The target is a DUF3795 domain-containing protein from Oscillibacter sp. 1-3.

Target sequence: MKRIPDEDCASICGLFCGACPSFPDECHGCLSDYVRKGCQNCADHGFLDCAVCHGVRRCCECQDFPCEKLREFSTKPVINGICNHASVIPDSLRMREVGIPQWLREKIEQHKCPACGELITWFDMGSHRCNGQKHP

Starting nanobody, numbered sequentially along the chain: EVQLLESGGGLVQPGGSLRLSCAASGRTDSIYAMAWFRQAPGKERELVSEIYKSGSTYYADSVKGRFTISRDNSKNTLYLQMNSLKPEDTAVYYCNAKTSRRGTVDDYWGQGTLVTVSS

This is the structural model for those sequences.
Amino acid sequence: MKRIPDEDCASICGLFCGACPSFPDECHGCLSDYVRKGCQNCADHGFLDCAVCHGVRRCCECQDFPCEKLREFSTKPVINGICNHASVIPDSLRMREVGIPQWLREKIEQHKCPACGELITWFDMGSHRCNGQKHP
Amino acid sequence: EVQLLESGGGLVQPGGSLRLSCAASGRTDSIYAMAWFRQAPGKERELVSEIYKSGSTYYADSVKGRFTISRDNSKNTLYLQMNSLKPEDTAVYYCNAKTSRRGTVDDYWGQGTLVTVSS
Repeated sequence: MKRIPDEDCASICGLFCGACPSFPDECHGCLSDYVRKGCQNCADHGFLDCAVCHGVRRCCECQDFPCEKLREFSTKPVINGICNHASVIPDSLRMREVGIPQWLREKIEQHKCPACGELITWFDMGSHRCNGQKHP
Repeated sequence: EVQLLESGGGLVQPGGSLRLSCAASGRTDSIYAMAWFRQAPGKERELVSEIYKSGSTYYADSVKGRFTISRDNSKNTLYLQMNSLKPEDTAVYYCNAKTSRRGTVDDYWGQGTLVTVSS
């Protein structure tokens, strides 16, 4: 039985940590107590420090949302035509509209393979295979 | 698919005003942000202003206080009110729409409208 993403997977910057390749074996989410050592999104981009300075838990709660730091983060990197960071602004807007619990349900359904029930990472959307077959 | 059609460009004297419009059609329910970009001859395209569905706005420093972005959500139309125009504002202005649908983020672009500010 695989770990189900909870609110700790609604990251500070707006990423869905359930779609991260490190979840769940190396990381239980950006806000959990089991985070991959040296998580690049927080360590390289300073989102945790920024959230502490602004007195918020997530960028979606910040009065400066969407700030220049977040906008720049959302444009890179692009790897094989995929920028997993591109979603942080629209996802943060959705978190504001519907709340974290509902947003998590939407993201889990969006990333779940209907055949095998596994969460598909950002980088495997459209190329996921299970039982020897490719699934959408 | 989203289609964008700009209008309102033209020739204007320095200090003058223009209002650009961009009509969005198609699957506009997925649009979370719309923007104006511009590209002057020999320069890279630059972001001028952006508006998010939340109502939050961004302006490049070079246009703050002179340009105003707005959006009529009932008509899916984006506007840029350009006041106190300068020769440096001469460029092709492009409408951009950003969409998010089932985790996929896309950009759509109009064909552009020319603004010339000439003394």

All structures and binding outcomes described here were predicted by computer, not measured.

## Step 1: Y52→K

The first substitution, Y52→K, fell in the nanobody's CDR2, where the tyrosine lay against target P66 and I89. It was predicted to be strongly deleterious, and the variant could not be placed reliably on the target. Proline and isoleucine offer a nonpolar surface, probably a poor setting for a charged lysine.

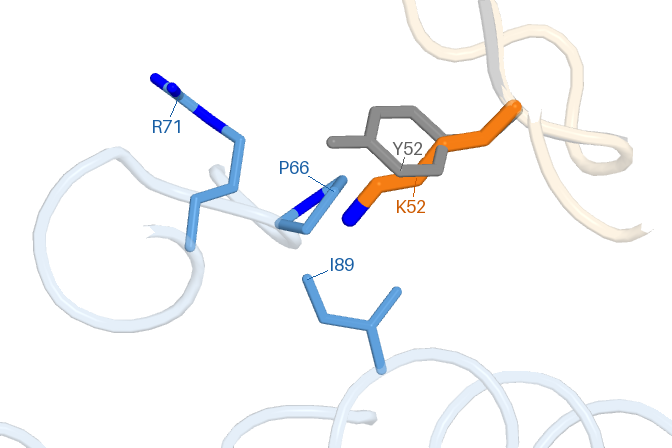
Y52→K laid onto the starting pose near target P66, R71 and I89, with the old side chain gray, the new one orange and target residues blue. Dashes in these pictures mark polar contacts in a single prediction; a bond that most other predictions lack is treated as absent in the text.

## Step 2: Y58→G

Y58→G removed a CDR2 side chain that rested on R71 in a target helix. The variant came out behind its parent, the best design so far, in the prediction. Glycine made no lasting contact. Binder E50 gained a salt bridge to R71, but this apparently did not make up for the lost packing.

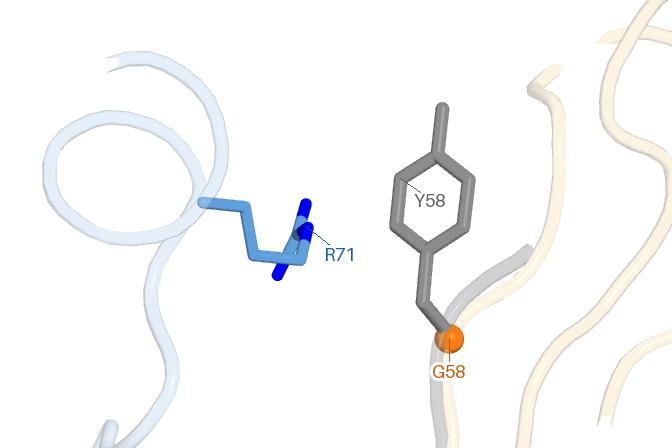
Y58→G beside target R71.

## Step 3: Y32→M/V105→I

Y32→M/V105→I changed two loops. In CDR1, Y32 covered target I89, P90 and L93, while V105 in CDR3 touched A86 and S87. The pair was expected to hurt badly, and no dependable pose emerged. Both new residues were hydrophobic, so shape may have been the problem, though neither could be blamed individually.

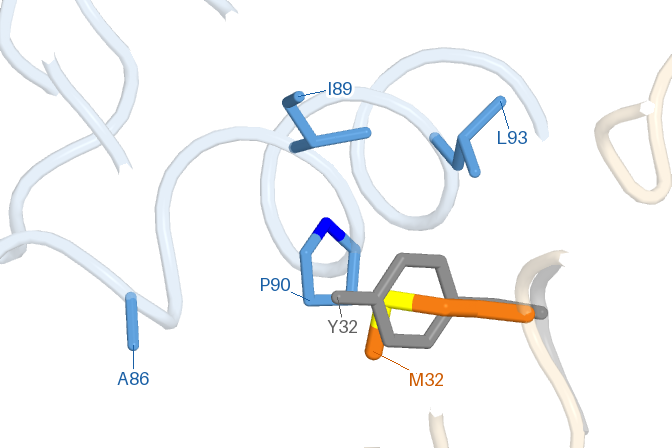
Y32→M superimposed on the parent's pose, with target A86, I89, P90 and L93.

## Step 4: Y52→F

Y52→F took only the hydroxyl from the ring lying on target P66 and I89. The prediction put it behind the parent. Phenylalanine kept both contacts, while neighboring binder K53 lost its packing on target L93. A small shift of CDR2 may have been responsible, since the ring's own contacts did not explain the result.

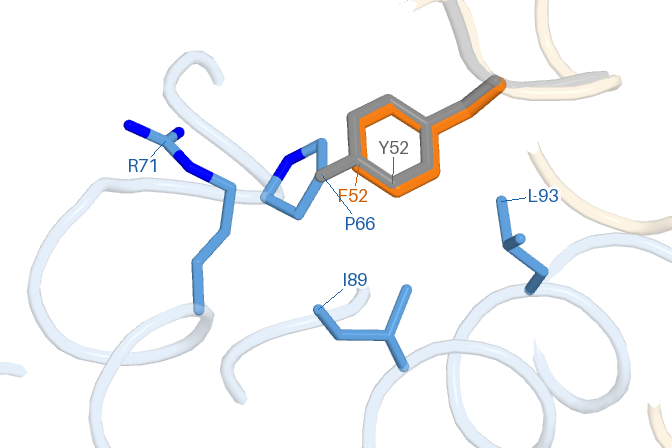
Y52→F among target P66, R71, I89 and L93.

## Step 5: Y52→N

Y52→N placed a short amide where the tyrosine met target P66 and I89. This was predicted to be highly deleterious, leaving the complex without a trustworthy arrangement. Like lysine, asparagine probably brought too much polarity to this nonpolar patch.

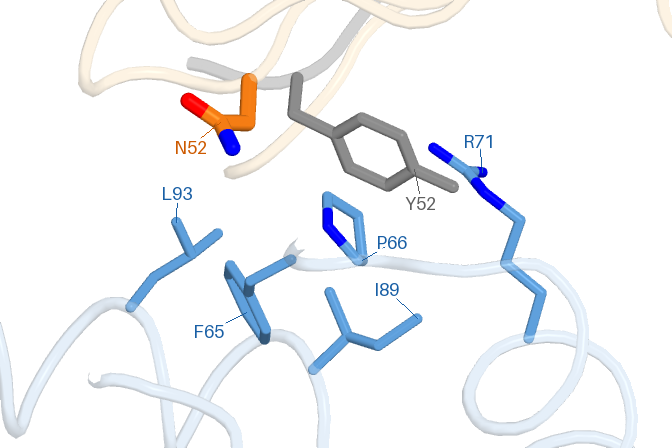
Y52→N with target F65, P66, R71, I89 and L93.

## Step 6: S54→N

S54→N enlarged a CDR2 residue that only grazed target L93. It came out ahead in the prediction, and the variant became the new parent. Asparagine now packed against the leucine, so its extra reach likely filled space that serine had left open.

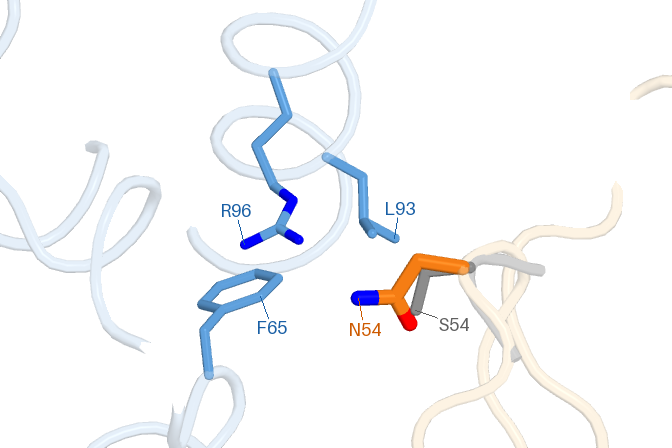
S54→N near target F65, L93 and R96.

## Step 7: Y58→N/S100→Y

Y58→N/S100→Y replaced the ring on target R71 and a CDR3 serine that touched target P90. The combination was expected to help, and both substitutions were carried forward.

Y100 spread over target S87, P90 and D91 and hydrogen-bonded to D91 and K107. N58 packed on R71 and hydrogen-bonded to it, binder E50 formed a salt bridge with the same arginine, and binder V105 lost touch with S87. Tyrosine plausibly suited this mixed surface by offering a ring for the proline and a hydroxyl for charged neighbors, but this step could not divide the credit.

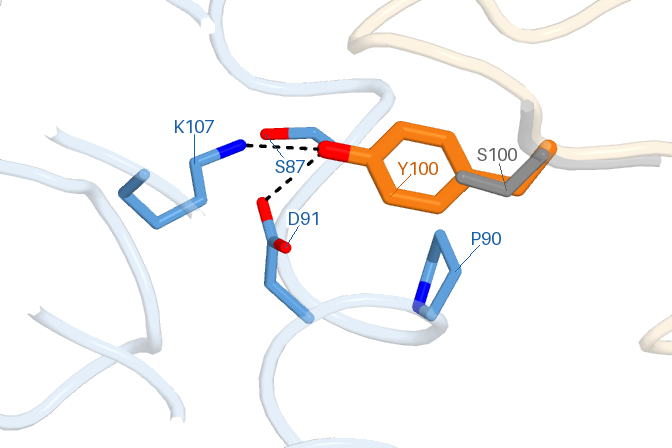
S100→Y with target S87, P90, D91 and K107.

## Step 8: E50→D/Y52→F

E50→D/Y52→F altered the CDR2 glutamate paired with target R71 and the tyrosine that now touched P66, R71 and I89. In the prediction, this variant fell behind. D50 preserved the salt bridge and F52 the packing, but binder N58 lost its hydrogen bond to R71. The shorter acid may have disturbed the arrangement around the arginine, although its effect was not separated from that of F52.

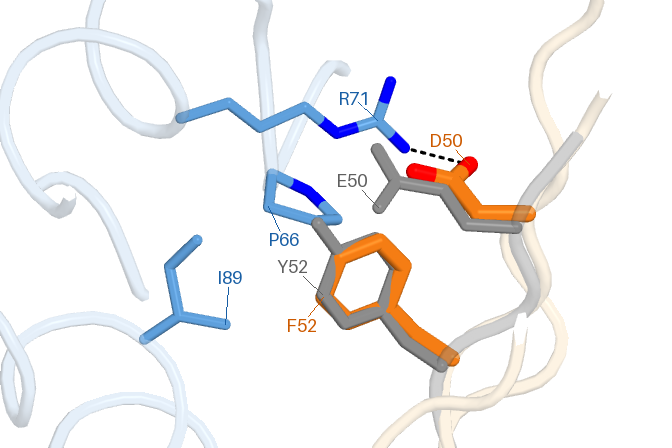
E50→D/Y52→F around target P66, R71 and I89.

## Step 9: Y52→V/N58→Q

Y52→V/N58→Q shrank the residue on target P66, R71 and I89 and lengthened the amide bonded to R71. The pair was predicted to be neutral, so the parent was retained.

V52 reached only P66, while Q58 maintained both the packing and the hydrogen bond with R71. Binder V105 regained target S87, and binder K53 lost its salt bridge to target E97. Gains and losses may have balanced. At least alongside Q58, a small nonpolar residue could stand in for the ring at position 52.

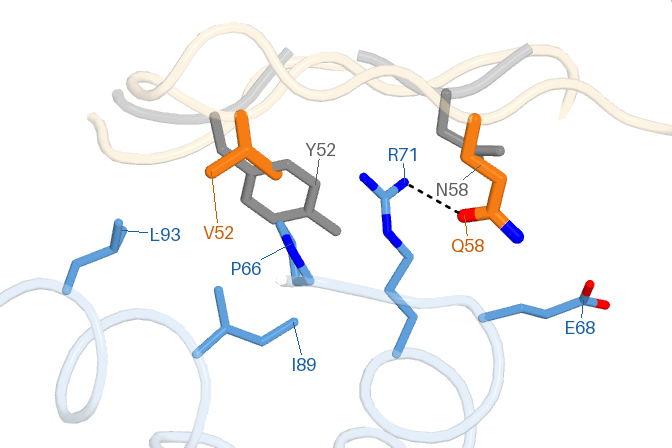
Y52→V/N58→Q with target P66, E68, R71, I89 and L93.

## Step 10: G103→L

G103→L added a side chain to CDR3 where glycine had just brushed target Q110. The substitution was predicted to be beneficial and was kept in the parent. Leucine nestled against Q110 and H111 in a target helix and M125 in a loop. It probably extended the interface by covering nonpolar surface that glycine could not reach.

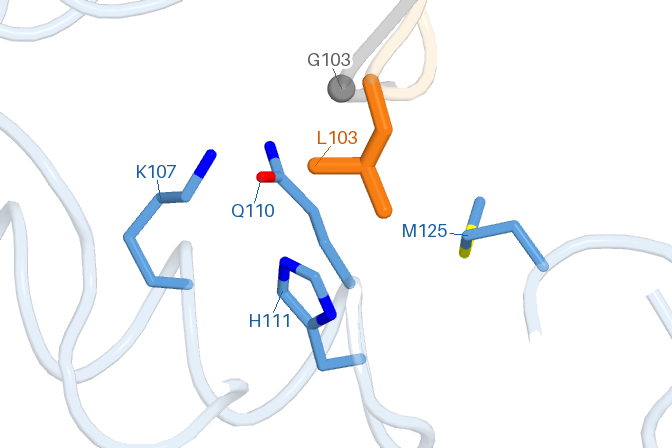
G103→L near target K107, Q110, H111 and M125.

## Step 11: Y52→M/V105→D

Y52→M/V105→D exchanged the ring on target P66, R71 and I89 for a flexible chain, and the valine on target A86 for an acid. The variant came out far behind in the prediction, with no reliable placement. A charge pressed against alanine could be costly, and methionine might have fitted poorly, but the two effects could not be told apart.

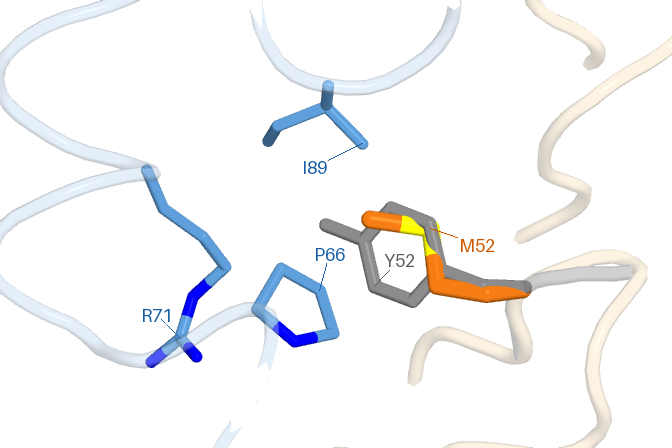
Y52→M overlaid on the parent's pose beside target P66, R71 and I89.

## Step 12: Y100→A

Y100→A cut back the tyrosine that packed on target S87, P90 and D91 and hydrogen-bonded to D91 and K107. It was expected to hurt severely. Alanine retained only the P90 contact. As a lone substitution, it showed how heavily the modelled binding depended on Y100, and suggested that this residue had contributed to the gain in step 7.

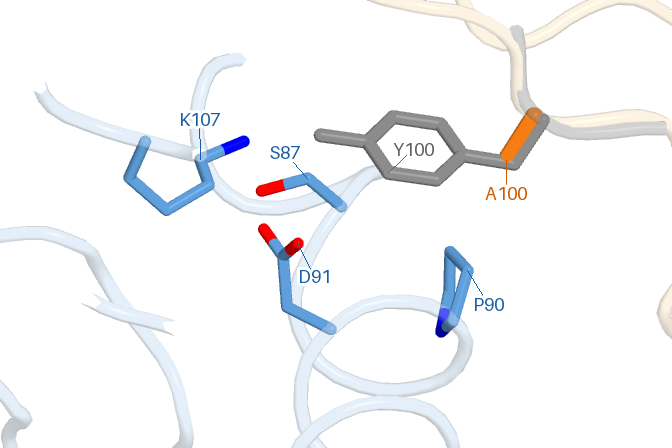
Y100→A facing target S87, P90, D91 and K107.

## Step 13: Y32→S/S56→A

Y32→S/S56→A removed the ring over target I89, P90 and L93, along with a CDR2 serine hydrogen-bonded to the backbone of target F65. The prediction placed the pair well behind the parent and gave no credible pose. Uncovering the hydrophobic patch was a likely cause, though alanine's lack of a hydroxyl could also have mattered.

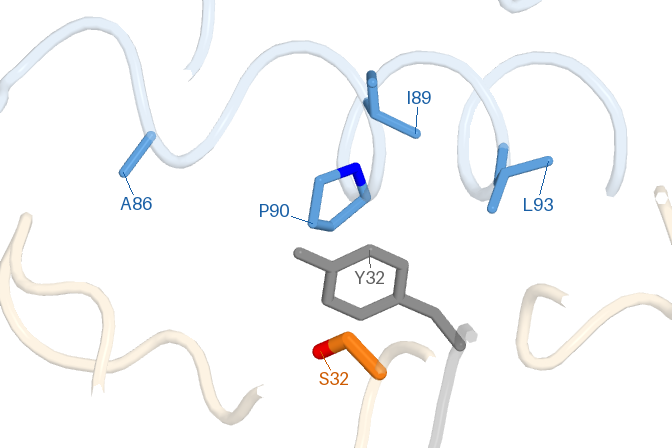
Y32→S with target A86, I89, P90 and L93.

## Step 14: Y32→K

Y32→K changed only the tyrosine covering target I89, P90 and L93. It was predicted to be strongly deleterious, and the nanobody's position became uncertain. This isolated position 32 as sensitive: a slender, charged side chain was probably a poor replacement for a broad ring on that nonpolar helix face.

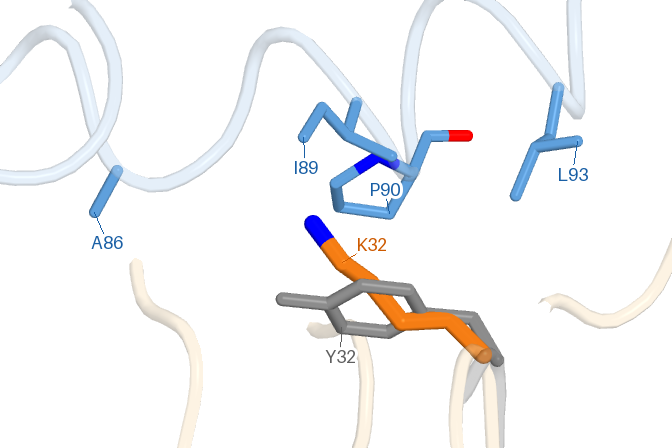
Y32→K laid onto the parent's pose, with target A86, I89, P90 and L93.

## Step 15: Y52→K

Y52→K was tried again, now in a parent carrying N54, N58, Y100 and L103, whose Y52 touched target P66, R71 and I89. Once more it was expected to hurt greatly, and no convincing complex formed. The added contacts elsewhere apparently could not offset a positive charge on nonpolar surface and close to an arginine.

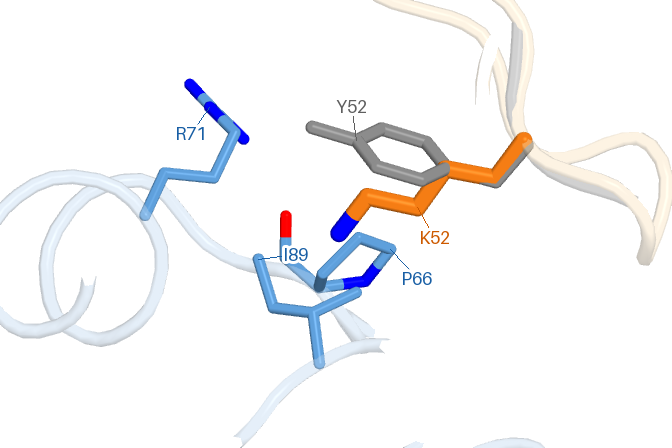
Y52→K superimposed on the parent's pose near target P66, R71 and I89.

## Step 16: N58→M

N58→M replaced an asparagine that, in this parent, packed on target R71 without a steady hydrogen bond. The variant came out level in the prediction and was not adopted. Methionine also lay against R71, while binder E50 lost its salt bridge and binder Y52 its contact with that arginine. Position 58 thus seemed to accept varied side chains that reached R71, and the salt bridge appeared dispensable here.

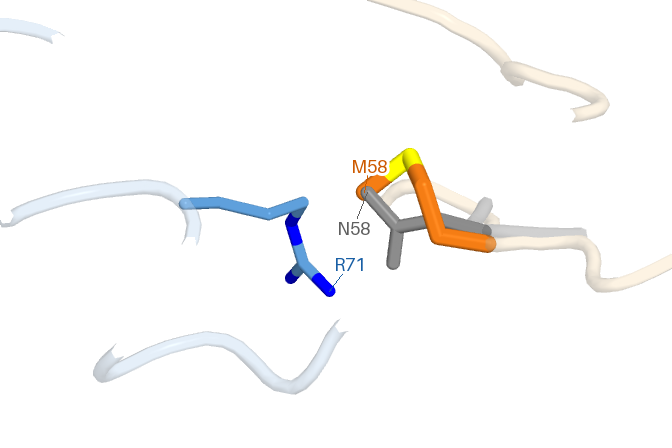
N58→M against target R71.

## Step 17: Y52→F

Y52→F again removed the hydroxyl from the ring on target P66, R71 and I89. This time it was predicted to be neutral, and the parent stayed unchanged. Phenylalanine reproduced the tyrosine's contacts. Compared with step 4, this suggested that the hydroxyl's value depended on the surrounding design, although the contacts did not establish why.

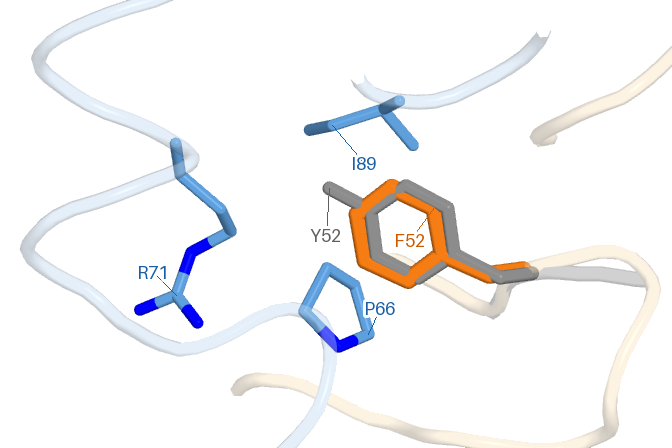
Y52→F with target P66, R71 and I89.

## Step 18: Y32→F/Y100→T

Y32→F/Y100→T changed the tyrosine on target I89, P90 and L93, and the one that covered S87, P90 and D91 and bonded to D91 and K107. The pair finished far behind in the prediction. F32 kept the same packing partners, whereas T100 touched only P90. The resemblance to Y100→A pointed to position 100 as the likelier cause, but F32 was never tested alone.

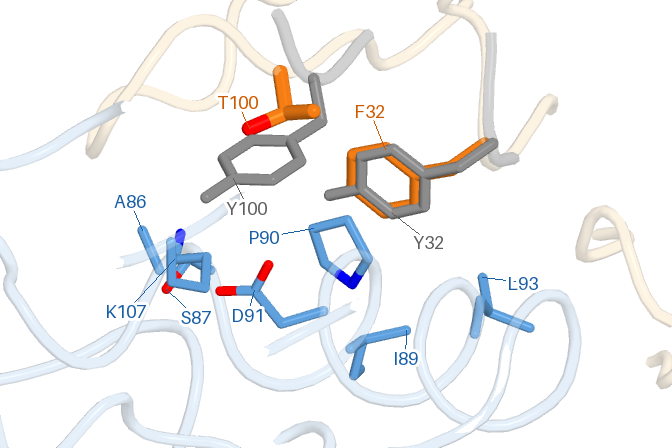
Y32→F/Y100→T with target A86, S87, I89, P90, D91, L93 and K107.

## The final design

The best design was the parent from step 10, carrying S54→N/Y58→N/S100→Y/G103→L. It came out far ahead of the starting nanobody in the prediction, with a confidently modelled interface.

Final sequence: EVQLLESGGGLVQPGGSLRLSCAASGRTDSIYAMAWFRQAPGKERELVSEIYKNGSTNYADSVKGRFTISRDNSKNTLYLQMNSLKPEDTAVYYCNAKTYRRLTVDDYWGQGTLVTVSS

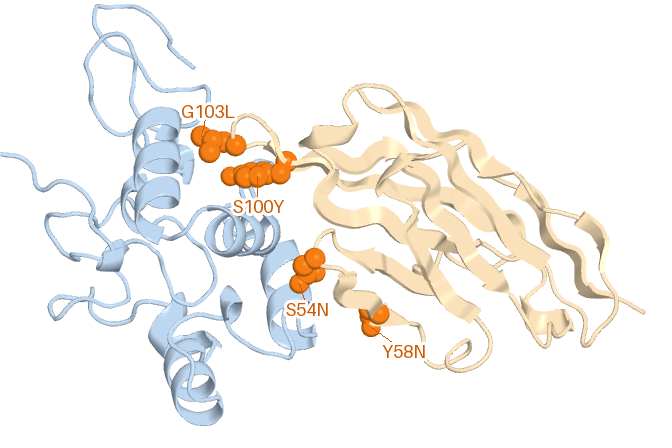
The final complex, with the target pale blue, the binder pale orange and side chains that differ from the start as orange spheres.

The predictions favored a binder that covered the target's nonpolar surface at P66, I89, P90 and L93. Binder position 32 did best with tyrosine, as every variant that changed it fell far behind. Position 52 favored a nonpolar body: tyrosine was never bettered, while phenylalanine and valine were tolerated in particular backgrounds. Position 100 favored tyrosine, able both to pack on the helix and to hydrogen-bond with target D91 and K107.

Around that core, the predictions rewarded filling space, with binder N54 against target L93 and binder L103 against Q110, H111 and M125. Position 58 needed a side chain reaching target R71, but its chemistry was flexible. Binder E50 and K53 paired with target R71 and E97, yet each salt bridge could be lost in a neutral variant. Binder S56 and V105 were changed only in pairs, so their own requirements remained unresolved.

The predicted liabilities to avoid were lysine at binder position 32, lysine or asparagine at 52, glycine at 58, and a small side chain at 100.